Designing a minibinder against a bacterial SnoaL-like protein

The site on this bacterial SnoaL-like domain-containing protein posed an awkward chemical problem. Its helical surface was rich in alanine and glycine, offering few large side chains to grip, and charged residues bordered its nonpolar patches. An 85-residue minibinder had to accommodate both. All structures and binding outcomes here were computed, and none was measured experimentally.

Target sequence: MTGTPETPDPTRAAARQVFLDHLDLLTSGRAAEWTELFTEDGVLEFPYAPPGYPTRLQGRGELFAHVAAFPKAFRLEMKDVRIHETVDPTLVIAELRSEGIALGTGRPYNQSYISVVETVDGKISRYVDYWNPLVAMDSLGGSADDMIMAFGAG

Starting binder: MTPEQARILARLEAELGALQRRVRDEPDPDYEEVLEALVEVQHALIQSGDRSPEARRLWRGIINTQAPALEKLPAQRRRRAAAGQ

Folding the sequences together gives this model.
Amino acid sequence: MTGTPETPDPTRAAARQVFLDHLDLLTSGRAAEWTELFTEDGVLEFPYAPPGYPTRLQGRGELFAHVAAFPKAFRLEMKDVRIHETVDPTLVIAELRSEGIALGTGRPYNQSYISVVETVDGKISRYVDYWNPLVAMDSLGGSADDMIMAFGAG
Amino acid sequence: MTPEQARILARLEAELGALQRRVRDEPDPDYEEVLEALVEVQHALIQSGDRSPEARRLWRGIINTQAPALEKLPAQRRRRAAAGQ
Repeated sequence: MTGTPETPDPTRAAARQVFLDHLDLLTSGRAAEWTELFTEDGVLEFPYAPPGYPTRLQGRGELFAHVAAFPKAFRLEMKDVRIHETVDPTLVIAELRSEGIALGTGRPYNQSYISVVETVDGKISRYVDYWNPLVAMDSLGGSADDMIMAFGAG
Repeated sequence: MTPEQARILARLEAELGALQRRVRDEPDPDYEEVLEALVEVQHALIQSGDRSPEARRLWRGIINTQAPALEKLPAQRRRRAAAGQ
């Protein structure tokens, strides 16, 4: 192995960049631009969503409706982003946190995430969004029903 | 569905219909304005707490109106930026 870093793989760099852009656009409330980061049939999944909350969104309309609701529910700052290299340059796995508040309750919302993100041609094709549902429910009022009502899910 | 939820739903259905007609009938509707208005319809529906089958149909109608507007918005933005608008 040489003693110098290798030139970054452009595919890996694009996948990394679209993930970072997603965080920026989500927290700045730029919903239409955020949805453009996904493929036309792109998927967002929430495996730890509580009962009654949707576990899967597909397509730019559903993605837009979700992200447009997000800044009305929370004001957050993303922190401590750590992207893990994988053997597949189109796959991003990241750990991160957010700090902030739930706007409807004024309660803290300090969340930890694992993101597993598949990309195609520099766009997100599938985003598996792991977060702690107990933290989310507590911030929004203390129950799964409070979380469901805050996002119109069900 | 409560009587108040039914009144809200009827109003939001009318608002969605007007936006759908605007997109259908105008030669170059302002898609950013349409999307902003759709977000407000969506927000009002969420705030109503209405989870009836009628509310779910309206939700689907909102999404189906948002999707084509989202597809057209980038080209419209480029045209307007080039025109100095």

The starting binder laid its second and third helices across target Phe64 and Ala65, and also reached the target's C-terminal tail. Each mutant was built on the best design so far, the incumbent, and compared with it. All substitutions were in the binder.

1. Q66M modified the binder's third helix, and predicted affinity rose. Gln66 had rested against target Phe64; methionine kept that contact and added Ala65. A flexible, nonpolar chain probably suited this patch better than an amide. The mutant became the incumbent.

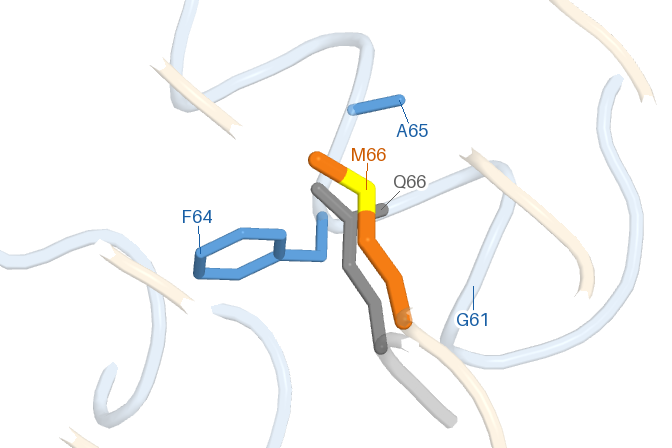
Q66M beside target Gly61, Phe64 and Ala65, with the old side chain gray, the new one orange and target residues blue. Dashes in these pictures mark polar contacts in a single prediction; a bond that most other predictions lack is treated as absent in the text.

2. The binder was changed by R51A, in the loop between the two helices, and what followed was severe impairment of predicted binding. In the incumbent, Arg51 lay against target Ile148; with alanine, the binder could not be placed reliably. The long arginine side chain may have helped anchor this end of the interface.

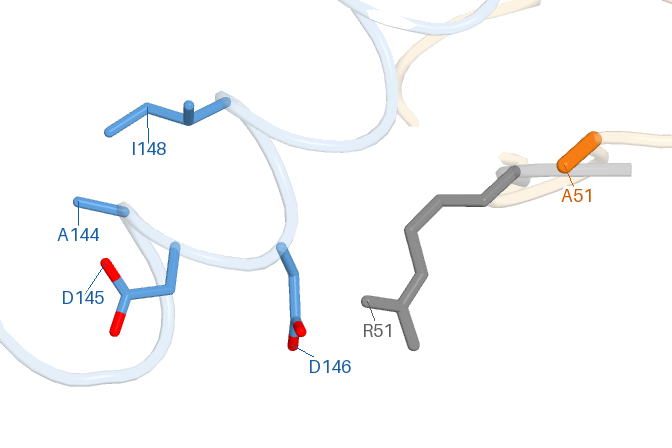
R51A with target Ala144, Asp145, Asp146 and Ile148.

3. After W59F and P68A, both in helix 3, predicted binding was better than the incumbent's. Binder Trp59 had leaned on target Ala153, whereas phenylalanine only grazed Gly152. Binder position 68 made no lasting contact either way, but an unfavorable approach of binder Glu71 to target Glu40 disappeared. That relief, or a more regular helix without proline, might explain the gain, though neither substitution was tested alone. Both joined Q66M in the new incumbent.

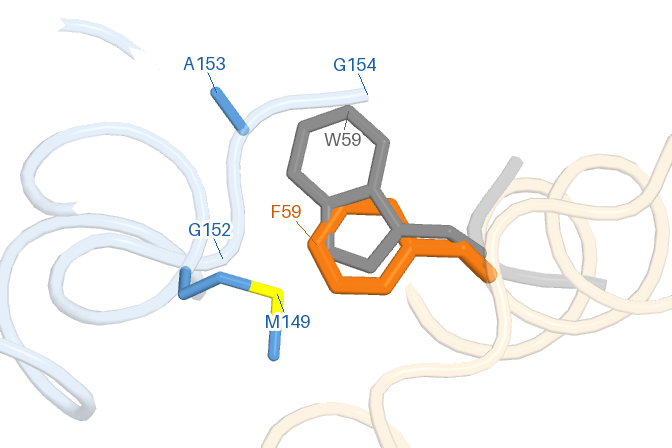
W59F with target Met149, Gly152, Ala153 and Gly154.

4. With A67F and L73G in helix 3, predicted affinity fell sharply. Phenylalanine merely brushed target Gly61, as alanine had, while glycine gave up Leu73's light contact with target Ala32. Binder Arg51 gained a salt bridge to target Asp146, to no avail. Unproductive bulk or a helix loosened by glycine could have been responsible.

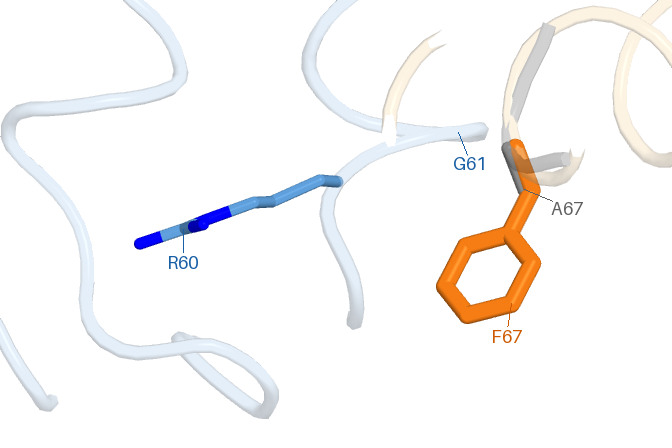
A67F with target Arg60 and Gly61.

5. L35F and V39Y changed helix 2, and predicted binding was badly impaired. Binder Leu35 and Val39 had both pressed against target Phe64, with Val39 also meeting Ala68. The mutant had no dependable docked arrangement, suggesting that one or both rings were too large for this snug patch.

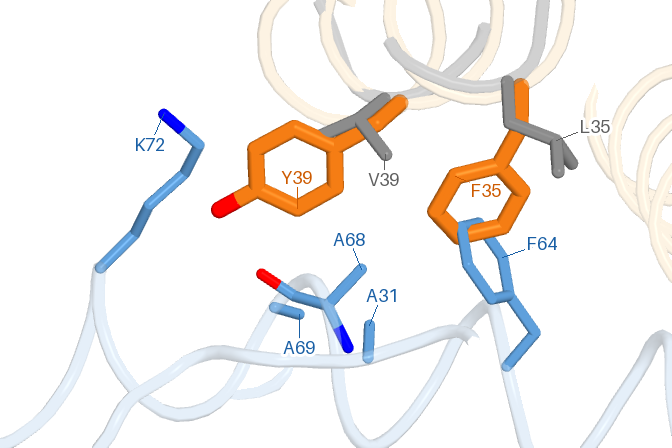
V39Y and L35F, overlaid on the earlier design's pose, with target Phe64, Ala68 and Lys72.

6. Binding after H43E and M66Y was predicted to be on par with the incumbent's. Glutamate lay against target Lys72, as histidine had in helix 2, and tyrosine preserved methionine's contacts with target Phe64 and Ala65. Binder Glu40 lost its salt bridge to Lys72. Position 66 apparently had room for a ring, although opposing effects could have cancelled. The incumbent stayed.

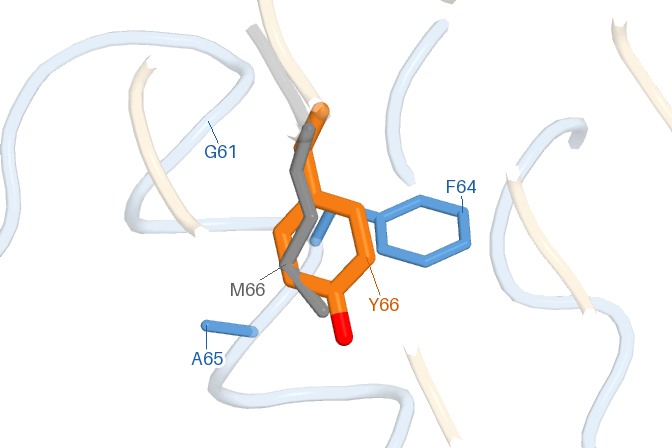
M66Y with target Gly61, Phe64 and Ala65.

7. E40D in helix 2 and R56Q in helix 3 modified the binder, and predicted affinity held steady. The shorter aspartate no longer reached target Lys72, and glutamine lost Arg56's glancing contact with target Gly154. Meanwhile binder Ile46 picked up target Phe151. The Lys72 salt bridge again looked dispensable, and neither substitution was kept.

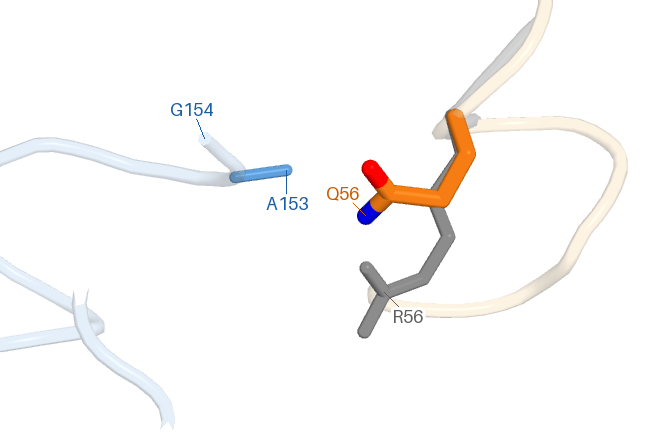
R56Q with target Ala153 and Gly154.

8. Q42L changed helix 2, and a large impairment of predicted binding followed. Binder Gln42 had both lain against target Ala65 and hydrogen-bonded to its backbone. Leucine kept the packing but could not make the bond. Because this substitution came alone, it was good evidence that the amide mattered, perhaps by fixing the helix's position on a rather featureless surface.

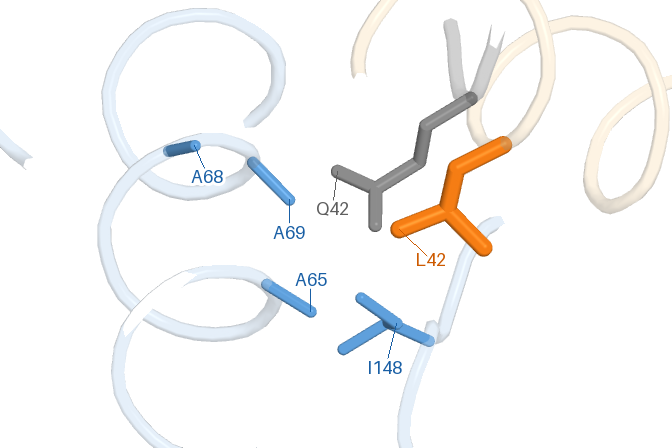
Q42L with target Ala65, Ala68, Ala69 and Ile148.

9. After L35Y and R60E, predicted binding was far worse than the incumbent's. Binder Leu35 had contacted target Phe64, and binder Arg60, in helix 3, had formed a salt bridge with target Glu62. The mutant's placement was uncertain. Crowding by the ring and repulsion between the glutamates were both plausible, and could not be separated.

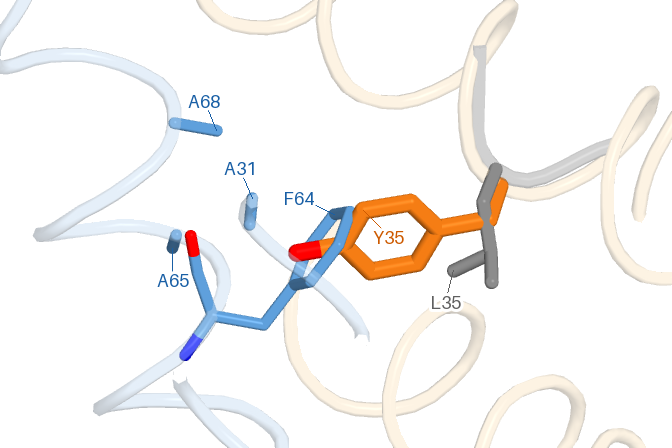
L35Y, overlaid on the earlier design's pose, with target Ala31, Phe64, Ala65 and Ala68.

10. Through A67L alone, predicted affinity fell. Alanine had only skimmed target Gly61, whereas leucine made fuller contact with it and with target Arg60. The added contact did not explain the loss. Together with the phenylalanine mutant, it suggested that helix 3 sat best with a small residue here.

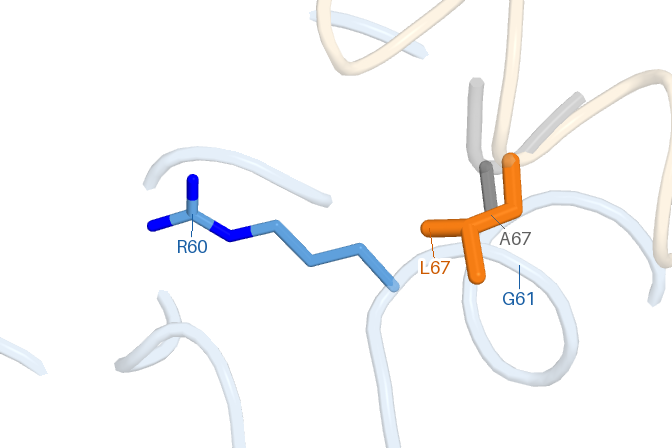
A67L with target Arg60 and Gly61.

11. The binder was changed by E40A and R77L, and predicted binding was impaired. Alanine removed the salt bridge to target Lys72, and leucine lost the light contacts of Arg77, in helix 3, with target Ala32, Glu33 and Glu36. Since earlier mutants had tolerated losing that bridge, the positive charge near this acidic patch may have mattered more, though it was not tested separately.

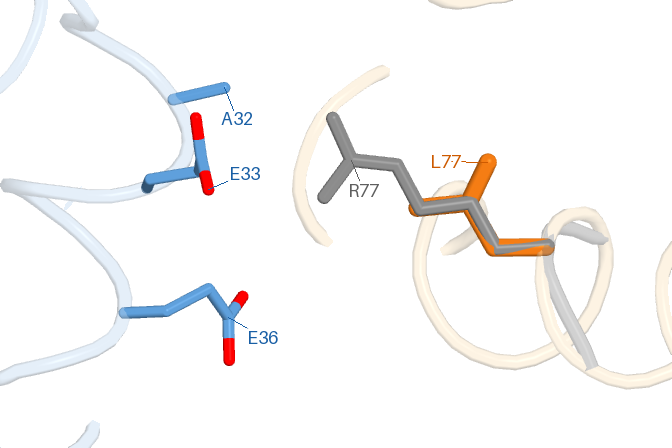
R77L with target Ala32, Glu33 and Glu36.

12. Binding after R51Q and M66R was predicted to be much weaker than the incumbent's. Binder Arg51 had met target Ile148, and Met66 had covered target Phe64 and Ala65; the mutant yielded no trustworthy complex. Shortening the loop side chain and putting a charge on the nonpolar patch could each have contributed.

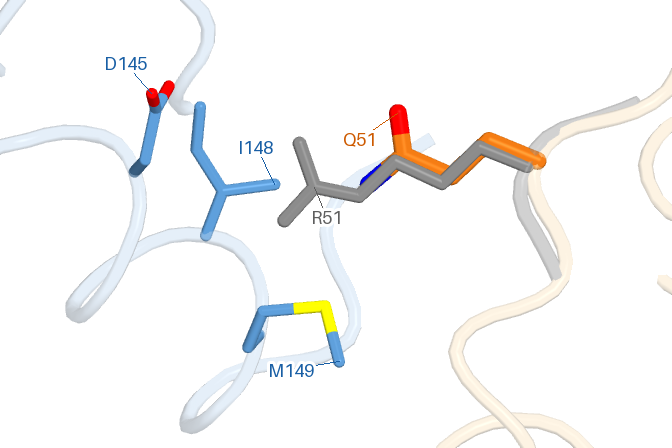
R51Q, overlaid on the earlier design's pose, with target Asp145, Ile148 and Met149.

13. With V39S and Q42L, predicted affinity dropped steeply. Serine made only faint contact with target Phe64 and Ala68, where valine had sat firmly, and leucine again lost the hydrogen bond to the target Ala65 backbone. Q42L had been very costly alone, so serine's share remained unknown.

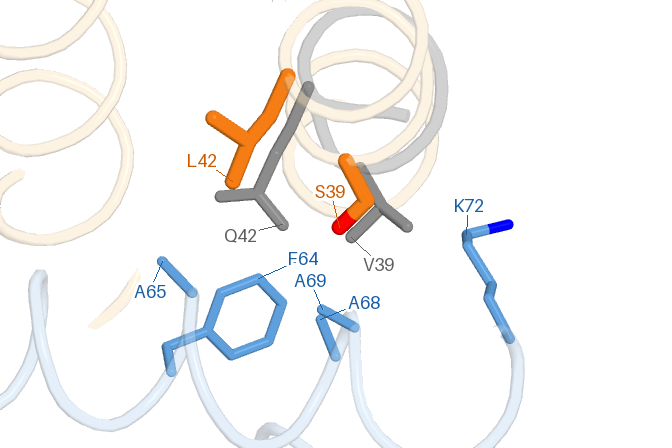
V39S and Q42L with target Phe64, Ala65, Ala68, Ala69 and Lys72.

14. Q42W and R51W altered the binder, and severe impairment of predicted binding followed. Bulky indoles replaced the glutamine that bonded to target Ala65 and the arginine that lay against target Ile148, and no convincing binding mode emerged. Both positions had already proved sensitive, and added size apparently could not stand in for the original chemistry.

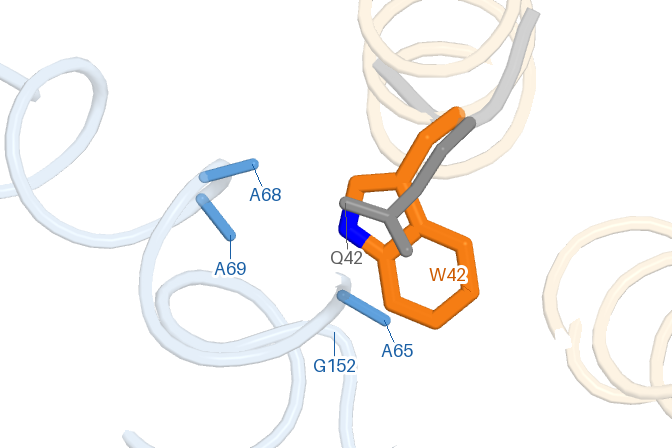
Q42W, overlaid on the earlier design's pose, with target Ala65, Ala68, Ala69 and Gly152.

15. After E32D in helix 2, predicted binding was level with the incumbent's. Neither acid made a persistent contact with the target, so shortening the side chain while keeping its charge presumably left the interface undisturbed. It was not carried forward.

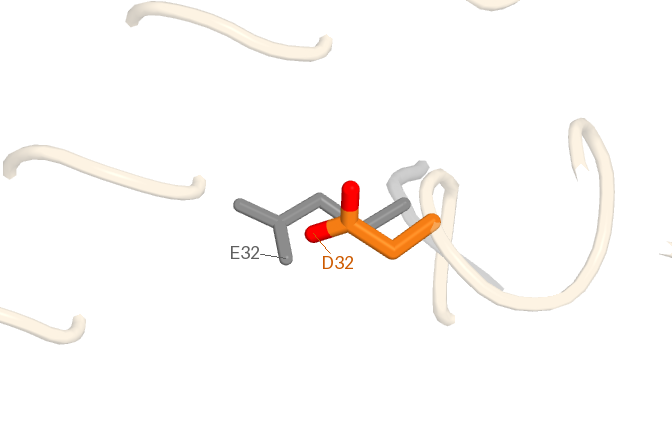
E32D, with no target residue near enough to draw.

16. G49A in the loop and R60K in helix 3 modified the binder, and predicted affinity fell. Alanine firmed up glycine's slight contact with target Met149, and binder Ile46 gained target Ala150 and Phe151, but lysine failed to keep the salt bridge to target Glu62. The lost bridge may have outweighed the new packing, or the loop may have needed glycine's flexibility.

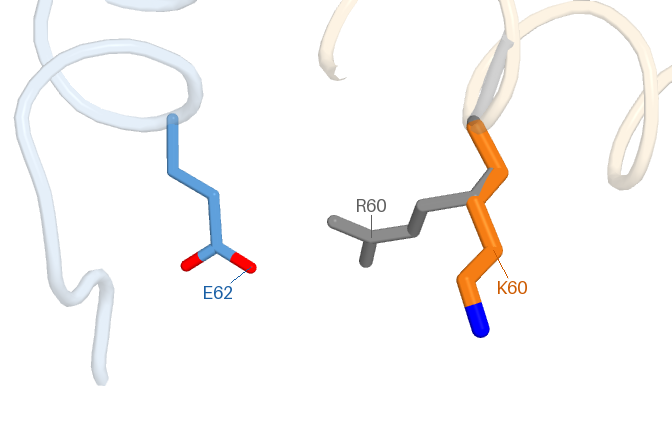
R60K with target Glu62.

17. The binder was changed by V34I in helix 2, with no net effect on predicted binding. Neither valine nor isoleucine engaged the target consistently, so the extra carbon probably had little to offer the interface. The incumbent stood.

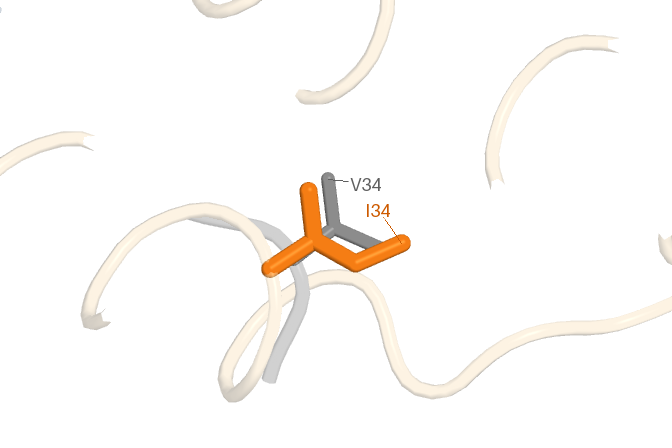
V34I, with no target residue near enough to draw.

18. After R60K and L70V in helix 3, predicted binding was far below the incumbent's. Lysine again lost target Glu62. Valine retained Leu70's contacts with target Ala32 and Arg60 but fell short of Phe64, while binder Pro74 gained target Glu36. The larger penalty than in the other R60K mutant hinted that leucine's reach mattered, though the accompanying substitutions differed.

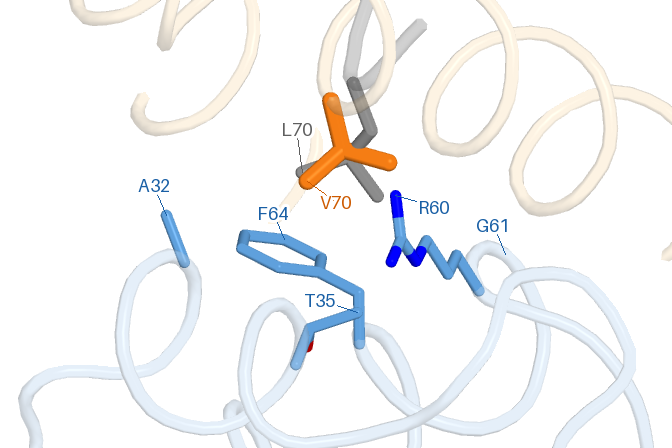
L70V with target Ala32, Thr35, Arg60, Gly61 and Phe64.

The best design overall was mutant 3, carrying W59F, Q66M and P68A. It was predicted to bind better than the starting design, and its interface was modelled with confidence.

Final binder: MTPEQARILARLEAELGALQRRVRDEPDPDYEEVLEALVEVQHALIQSGDRSPEARRLFRGIINTMAAALEKLPAQRRRRAAAGQ

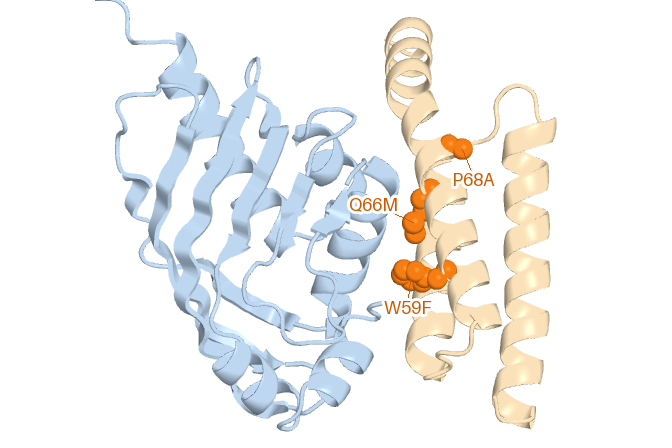
The final complex, with the target pale blue, the binder pale orange and side chains that differ from the start as orange spheres.

The predictions favored a fitted nonpolar cluster around target Phe64, made of binder Leu35, Val39, Met66 and Leu70, with Ile63 nearby against target Gly61, Glu62 and Ala65. Methionine improved on glutamine at binder position 66, and tyrosine appeared tolerable. Around that cluster they favored glutamine at binder position 42 for the backbone of target Ala65, arginine at 51 against target Ile148, and a small residue at 67, each supported by a single substitution. Evidence from paired substitutions also favored binder Arg60 opposite target Glu62, Phe59 together with Ala68, and more tentatively Arg77 near the acidic patch. The salt bridge to target Lys72 seemed optional.

The changes to avoid, on these predictions, were replacing binder Gln42 or Arg51 and enlarging Ala67. Rings at binder positions 35 and 39, a charge at 66, and shorter side chains at 39 or 70 were also suspect, though each appeared only alongside another substitution. Extra contact was no guarantee of better predicted binding; the site favored side chains of the right size, with its key polar contacts preserved.